The site on this BlaI/MecI/CopY family transcriptional regulator from Eubacteriales posed a problem of mixed chemistry. Glutamates, glutamines and hydroxyl groups lay beside proline, methionine and isoleucine across its helices, strands and loops, so a nanobody had to accommodate both polar and greasy surfaces.

Target sequence: MEDTRLGVVESRFADIIWQHEPLTSGELVKLCGEELEWKKSTTYTVLKKLCDKGIFQNQNGMVTSRISKQELHAAQSRKFVEDTFEGSLPAFIAAFATQKALSQGEIAEIRRMIDGFDEKRKR

Starting nanobody: QVQLVESGGGLVQAGGSLRLSCAASGSISSYNAMGWYRQAPGKQRELVAAIRRYGPDKYADSVKGRFTLSRDNAKNTVYLQMNSLKPEDTAVYYCNVAGVNTYWGQGTQVTVSS

Backbone model:
Amino acid sequence: MEDTRLGVVESRFADIIWQHEPLTSGELVKLCGEELEWKKSTTYTVLKKLCDKGIFQNQNGMVTSRISKQELHAAQSRKFVEDTFEGSLPAFIAAFATQKALSQGEIAEIRRMIDGFDEKRKR
Amino acid sequence: QVQLVESGGGLVQAGGSLRLSCAASGSISSYNAMGWYRQAPGKQRELVAAIRRYGPDKYADSVKGRFTLSRDNAKNTVYLQMNSLKPEDTAVYYCNVAGVNTYWGQGTQVTVSS
Repeated sequence: MEDTRLGVVESRFADIIWQHEPLTSGELVKLCGEELEWKKSTTYTVLKKLCDKGIFQNQNGMVTSRISKQELHAAQSRKFVEDTFEGSLPAFIAAFATQKALSQGEIAEIRRMIDGFDEKRKR
Repeated sequence: QVQLVESGGGLVQAGGSLRLSCAASGSISSYNAMGWYRQAPGKQRELVAAIRRYGPDKYADSVKGRFTLSRDNAKNTVYLQMNSLKPEDTAVYYCNVAGVNTYWGQGTQVTVSS
């Protein structure tokens, strides 16, 4: 996954594909015209851009995702930690906590998530 | 490399049922959707039904409530149960696997007589 950044408009476009896949490029043009008020040329240009990024694919007019929205967010998170914190999640959390106090609700939620990961490991 | 082989097509009277099968002859390491398309003479190929990696099964409006997808992962096979068939369901039905690579079967003819 080379570049996982999406602009706001690209994110709306991506959501259309994730909701409606598998679909033809013609169907995608119709949906984007209705929901985004895009011209056909705009739809194809943005589709090609996101295919080049490895997020979607267009195989002979069949459009599908290569990754889910959740997988894209996970890839973005991992890449950020890799690039900025040399892959250290503890270093990222330490830096984050320096700038923003975590609420009691957030701390409880995170603790539950960590405990869940330990349960899977022990199994 | 994956090969898809359809079976279960044939001639049936309106109101009848058919069950299509699509067996994959290889490992499908990554896919986005598996399902069925159909193409009637003089018309464009259209999606009938698909099992999606992400999200609920998808059905064309014209077949909702009449057709049901299922699969047997152990046999690497996808099924399409077609009930209450109508003459307008007459078409060649193609199995499709879409993802990193896209695979198509050879097609199986379904003919629904009035």

All structures and effects on binding were computed, with each verdict resting on a prediction of the interface rather than a measurement. Numbering is sequential along each chain, not by an antibody scheme. Every replacement was made in the binder and judged against the reference, the best design up to that point.

## Trial 1: positions 32 and 100

The first trial applied p.Asn32Gln/p.Val100Ala. In CDR1, Asn32 had hydrogen-bonded to target Glu21 and Ser65 and rested on Thr64, while Val100 in CDR3 grazed target Gln57, Gln59 and Arg66. The pair was predicted to strengthen binding and became the reference.

Gln32 lay against target Thr64 and Ser65 without those hydrogen bonds, and Ala100 only brushed Gln57 and Gln59. Binder Tyr54 and Thr102 also lost some packing. The contacts did not explain the gain, and neither replacement could be credited alone.

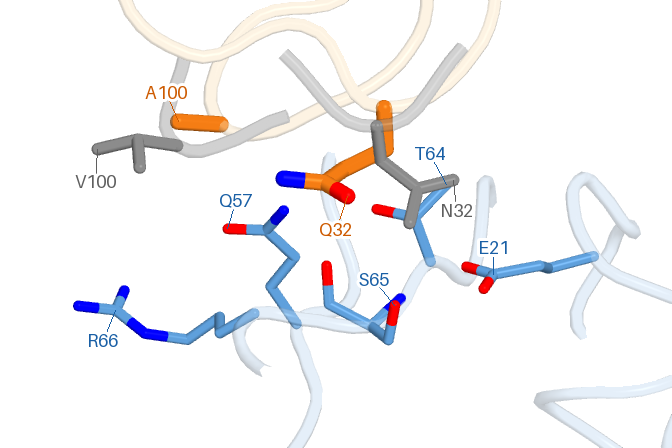
Close-up of p.Asn32Gln/p.Val100Ala with target Glu21, Gln57, Thr64, Ser65 and Arg66, showing old side chains in gray, new ones in orange and target residues in blue. Dashes in these pictures mark polar contacts in a single prediction; the discussion ignores those that don't recur across predictions.

## Trial 2: positions 33 and 99

Next came p.Ala33Leu/p.Gly99Asp. Ala33 in CDR1 had sat on target Pro22, and Gly99 in CDR3 had skimmed Gln57, Gln59 and Thr64. This variant was predicted to bind worse and was dropped.

The binder shifted, with Leu33 on target Glu21 and Thr64 and the Asp99 backbone bonded to Gln57. Binder Leu47 and Arg53 gained contacts, but Gln32 lost its packing and Arg52 its bond to the Glu21 backbone. Either larger side chain may have forced the move.

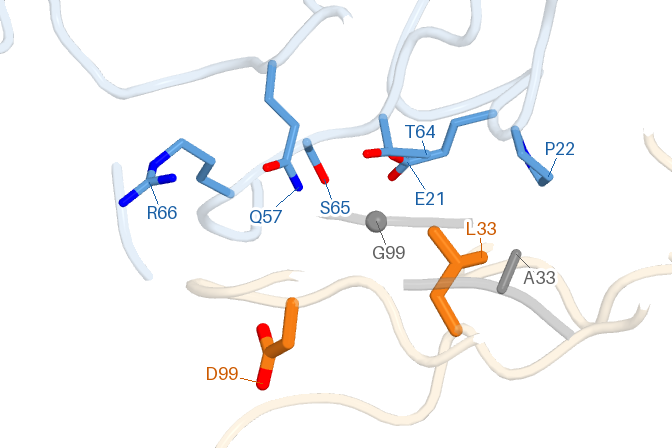
p.Ala33Leu/p.Gly99Asp with target Glu21, Pro22, Gln57 and Thr64.

## Trial 3: position 54

With p.Tyr54Phe, CDR2 lost a hydroxyl. The tyrosine had packed against target Ile67 and Ser68 and hydrogen-bonded to Glu71. The replacement was expected to help and was carried forward.

Phe54 kept the packing without the bond. The ring was probably the useful part, since an exposed hydrogen bond may barely repay the cost of displacing water.

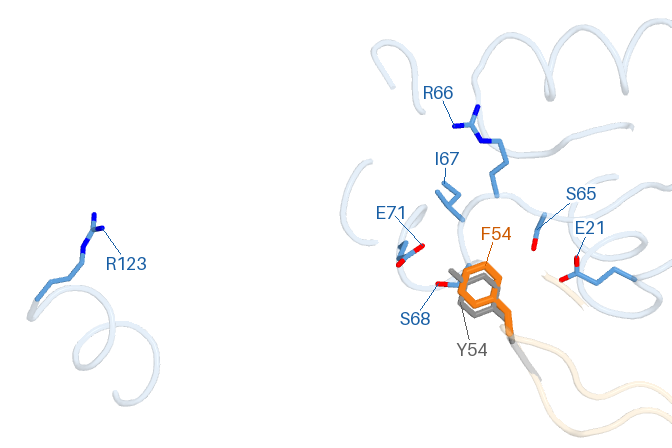
p.Tyr54Phe with target Ile67, Ser68 and Glu71.

## Trial 4: position 54

In p.Phe54Arg, a positive side chain replaced the ring resting on target Ile67 and Ser68. Binding was predicted to weaken, so Phe54 stayed.

Arg54 formed a salt bridge with target Glu71 and still touched Ser68, but left Ile67. As with tyrosine, a polar link to Glu71 seemed to be worth less here than a wholly nonpolar ring.

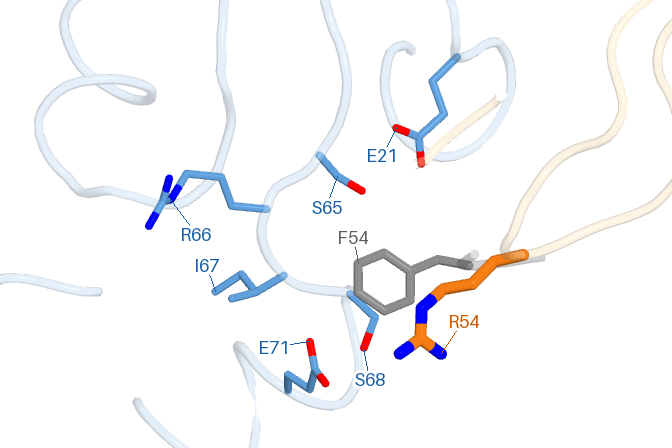
p.Phe54Arg with target Ile67, Ser68 and Glu71.

## Trial 5: position 102

Thr102 in CDR3 had made only glancing contact with target Gln59 and Met62 before p.Thr102Tyr. The variant was predicted to bind much more weakly and was rejected.

Tyr102 packed on target Gln57, Gln59 and Thr64 and hydrogen-bonded to Thr64 and the Met62 backbone. The binder moved, gaining contacts at Pro22 while Gln32 left target Thr64 and Phe54 left Ile67. The ring may have been too bulky, though its many contacts did not reveal a penalty.

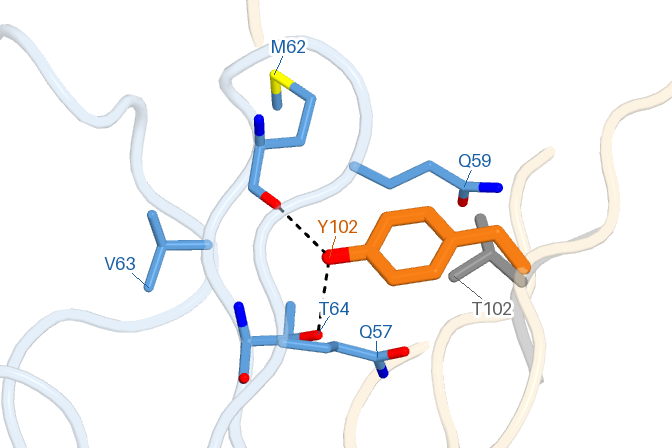
p.Thr102Tyr with target Gln57, Gln59, Met62 and Thr64, the old binder overlaid on the new pose.

## Trial 6: position 102

The same threonine, just reaching target Gln59 and Met62, was the subject of p.Thr102Ile. This design was predicted to bind more tightly and became the reference.

Ile102 packed against target Gln57, Gln59 and Met62. The binder shifted, bringing Leu47 onto target Pro22, Lys58 to that proline's backbone and Arg53 into a salt bridge with Glu71. Gln32 and Phe54 lost the same contacts as in trial 5, so those losses alone could not explain that setback. A medium aliphatic side chain probably suited the methionine and the glutamines' hydrocarbon stems.

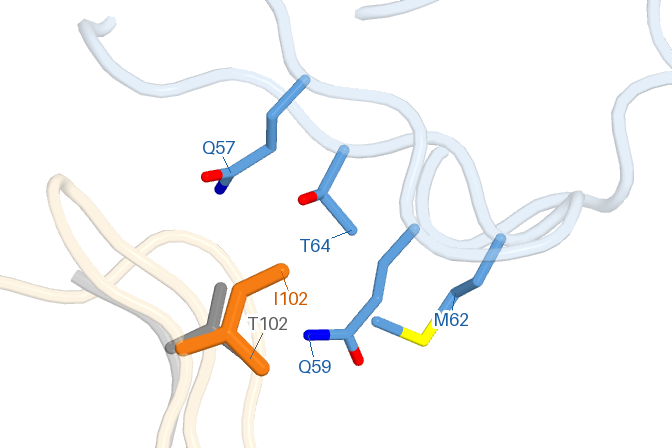
p.Thr102Ile with target Gln57, Gln59 and Met62, the old binder overlaid on the new pose.

## Trial 7: positions 32 and 102

Before p.Gln32Ser/p.Ile102Leu, Gln32 lay on target Ser65 and Ser68, and Ile102 on Gln57, Gln59 and Met62. Predicted binding was essentially unchanged, and the reference stood.

Ser32 hydrogen-bonded to the target Ser65 backbone, and Leu102 kept isoleucine's partners. Both positions appeared to allow some latitude, unless opposing effects cancelled.

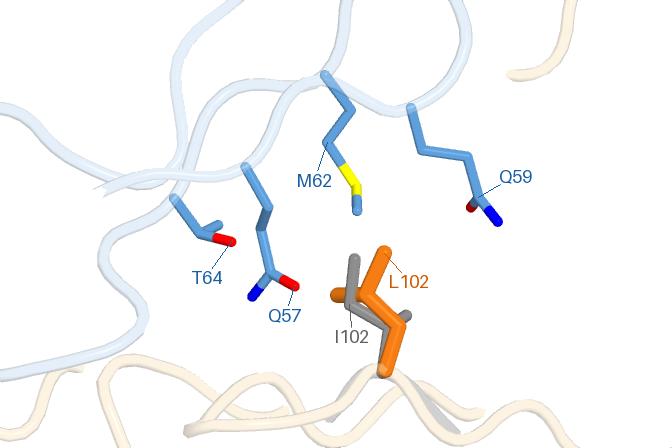
p.Ile102Leu with target Gln57, Gln59 and Met62.

## Trial 8: position 58

The replacement p.Lys58Phe removed a CDR2 lysine that had hydrogen-bonded to the backbone of target His20 and Pro22. It was expected to hurt badly and was discarded.

The nanobody docked differently, with Phe58 on target Met62. A phenyl ring cannot donate hydrogen bonds to backbone carbonyls, so an anchor had probably been lost.

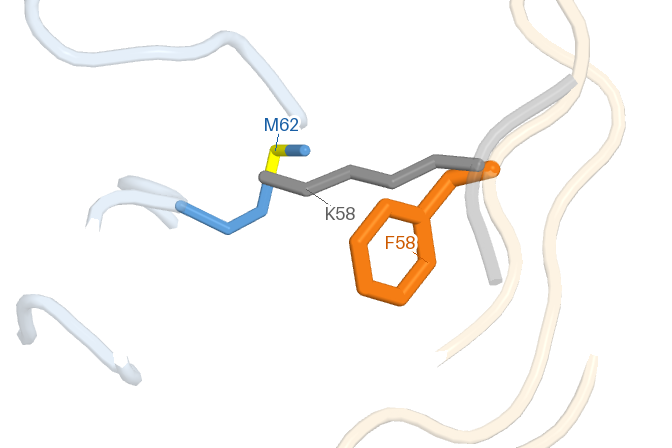
p.Lys58Phe with target Met62, the old binder overlaid on the new pose.

## Trial 9: position 58

In p.Lys58Arg, another base replaced the lysine bonded to the target His20 and Pro22 backbone. Much weaker binding was predicted, and Lys58 remained.

Arg58 packed on target His20 and kept that backbone bond, but missed Pro22. The pose shifted: binder Gln32 and Arg52 gained contacts, while Arg53, Ala98 and Ala100 lost theirs with target Glu71, Thr64 and Arg66, respectively. Charge alone seemed insufficient, perhaps because lysine's compact tip fitted where a flat guanidinium could not.

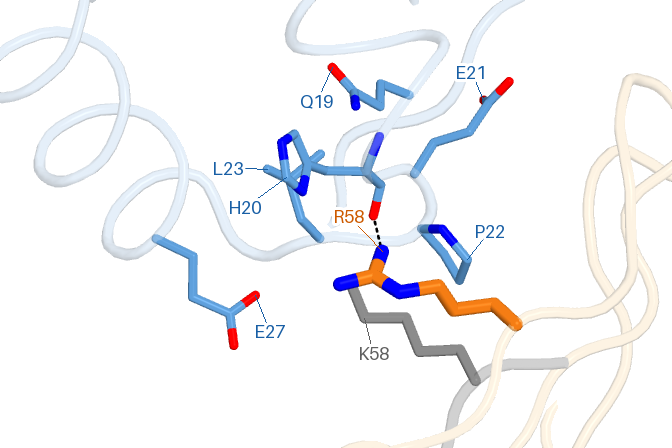
p.Lys58Arg with target His20, Glu21 and Pro22.

## Trial 10: positions 96 and 100

Both parts of p.Asn96Asp/p.Ala100Leu fell in CDR3. Asn96 had brushed target Met62, and the Ala100 backbone had hydrogen-bonded to Arg66. The pair was predicted to weaken binding sharply and was not kept.

No reliable docking emerged, so there were no new contacts to interpret. This trial could not separate added charge from added bulk.

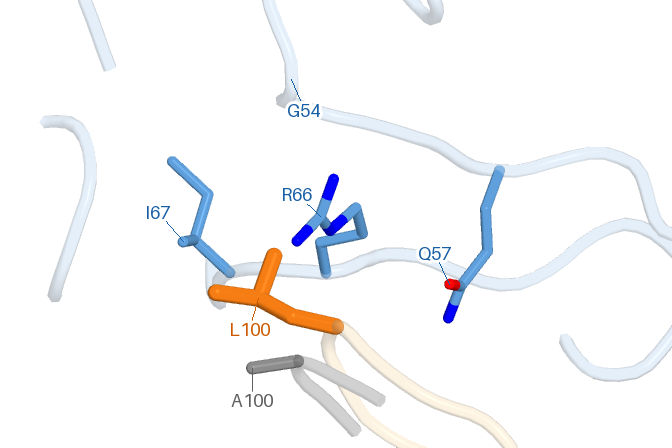
p.Ala100Leu with target Gln57, Arg66 and Ile67, the variant overlaid on the earlier design's pose.

## Trial 11: positions 32 and 102

Asparagine entered twice in p.Gln32Asn/p.Ile102Asn. Gln32 had touched target Ser65 and Ser68, while Ile102 covered Gln57, Gln59 and Met62. The variant was predicted to bind far worse and was set aside.

In a shifted pose, Asn32 bonded to the target Gln19 backbone, and Asn102 to Glu21 and the Trp18 backbone. Binder Ala33 left target Pro22, Tyr37 left Met62, and Arg52 lost its bond to Gln19. Asn32 had been compatible with the starting pose, making lost nonpolar packing at 102 the likelier, though unisolated, cause.

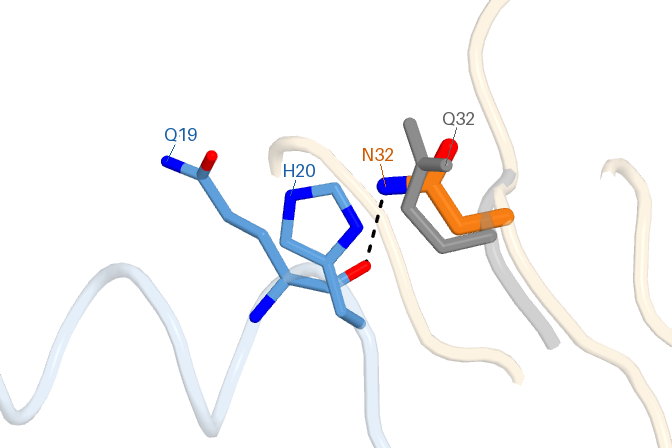
p.Gln32Asn with target Gln19 and His20, the old binder overlaid on the new pose.

## Trial 12: position 58

The charge facing the backbone of target His20 and Pro22 was reversed by p.Lys58Glu. A large loss of binding was predicted, leaving the reference in place.

No trustworthy pose was found. Glutamate could not donate lysine's hydrogen bonds and may have been repelled by the carbonyls and by target Glu21 and Glu27.

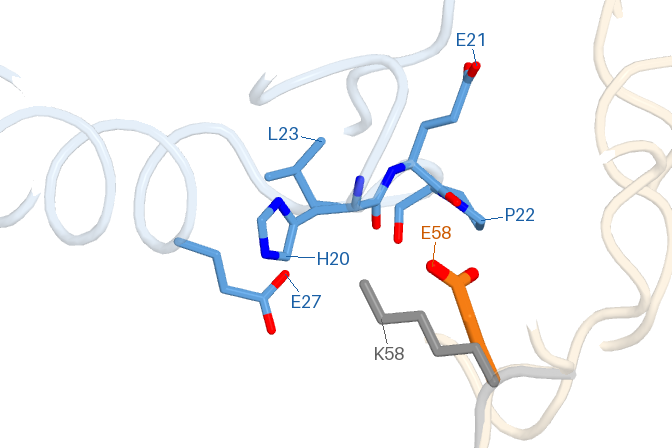
p.Lys58Glu with target His20, Glu21, Pro22 and Glu27, the variant overlaid on the earlier design's pose.

## Trial 13: position 53

Arg53 in CDR2 had formed a salt bridge with target Glu71 until p.Arg53Asp. This replacement was expected to hurt severely and was rejected.

The complex could not be modelled with confidence. Aspartate presumably turned an attraction to Glu71 into a repulsion.

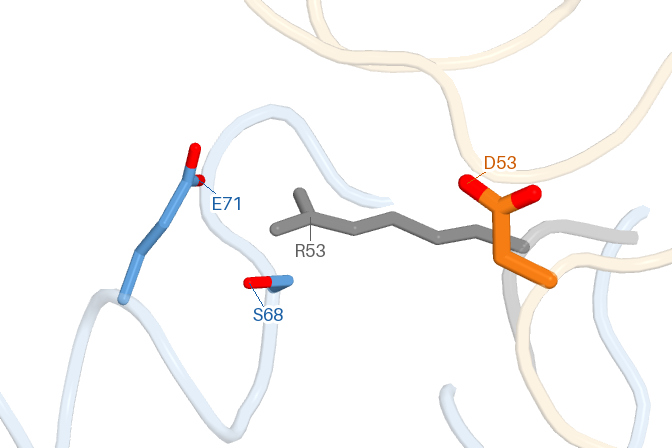
p.Arg53Asp with target Ser68 and Glu71.

## Trial 14: position 100

Here p.Ala100Leu was tried alone, on the residue whose backbone bonded to target Arg66. It was predicted to make little difference to binding, so Ala100 stayed.

Leu100 preserved that bond, which needs no particular side chain, and added packing on Arg66. Its tolerance pointed to Asp96, alone or in combination, as the likely problem in trial 10.

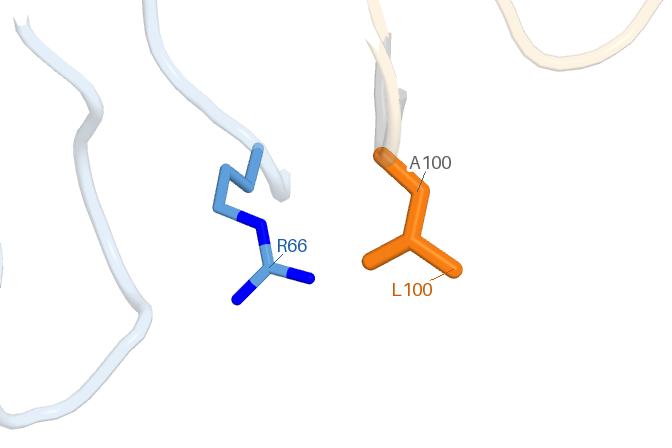
p.Ala100Leu with target Arg66.

## Trial 15: positions 34 and 98

In p.Met34Val/p.Ala98Ser, the CDR1 methionine had no consistent target contact, while the CDR3 alanine rested on target Thr64. The variant was predicted to bind about as well as the reference and was not adopted.

Val34 stayed off the interface and Ser98 still met target Thr64, suggesting that a similarly small side chain sufficed there.

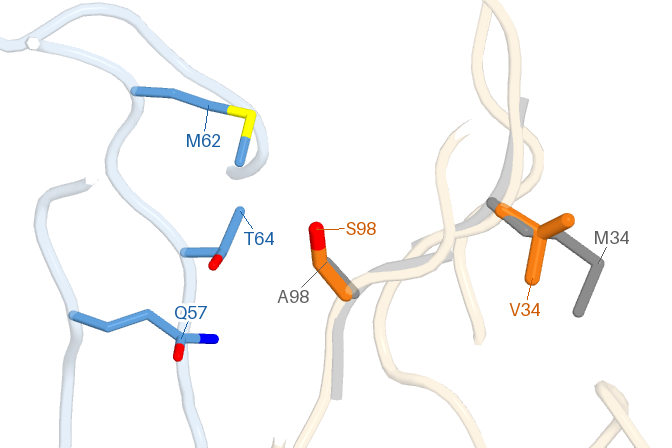
p.Met34Val/p.Ala98Ser with target Gln57, Met62 and Thr64.

## Trial 16: position 50

With p.Ala50Gly, CDR2 gave up a methyl group that had packed on target Pro22. Binding was predicted to weaken greatly, and alanine was retained.

Gly50 made no lasting contact, and binder Arg53 lost its salt bridge with target Glu71. The deletion probably left a gap against the proline and may have loosened CDR2.

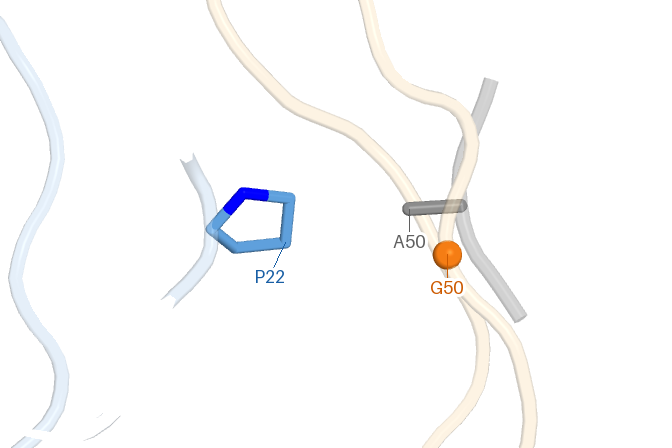
p.Ala50Gly with target Pro22.

## The resulting design

The overall best came from trial 6 and carried p.Asn32Gln/p.Tyr54Phe/p.Val100Ala/p.Thr102Ile. It was predicted to bind far better than the starting nanobody, with a moderately confident modelled interface.

Final nanobody: QVQLVESGGGLVQAGGSLRLSCAASGSISSYQAMGWYRQAPGKQRELVAAIRRFGPDKYADSVKGRFTLSRDNAKNTVYLQMNSLKPEDTAVYYCNVAGANIYWGQGTQVTVSS

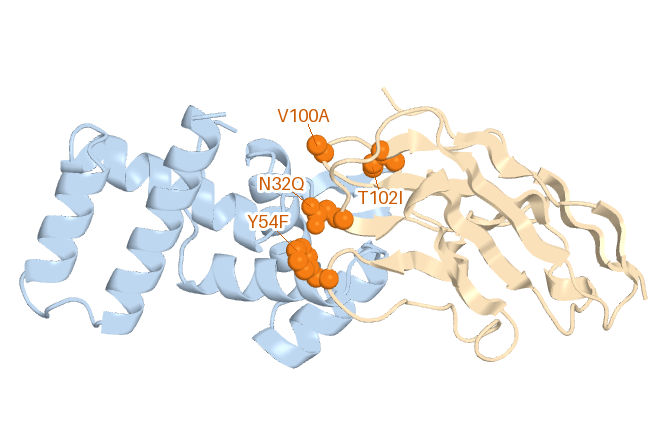
The whole final complex, with the target pale blue, the binder pale orange and side chains that differ from the start as orange spheres.

## What the predictions favored

Around target Pro22, the predictions favored close nonpolar packing from binder Ala33, Leu47 and Ala50, with Arg52 and Lys58 bonding to the backbone from Gln19 to Pro22. Target Glu71 suited a positive partner at binder position 53, and position 54 did best as phenylalanine beside target Ser68.

On the target's Gln57, Gln59 and Met62 patch, they favored isoleucine, or probably leucine, at binder position 102, with framework Tyr37 and Trp104 also covering the methionine. Positions 32, 98 and 100 appeared more forgiving.

The replacements to avoid were phenylalanine, glutamate and even arginine at 58, aspartate at 53, glycine at 50, arginine at 54 and tyrosine at 102. Asp96, Asn102 and the Leu33/Asp99 pair were suspect only from combined replacements. Extra hydrogen bonds or salt bridges did not by themselves bring better predicted binding.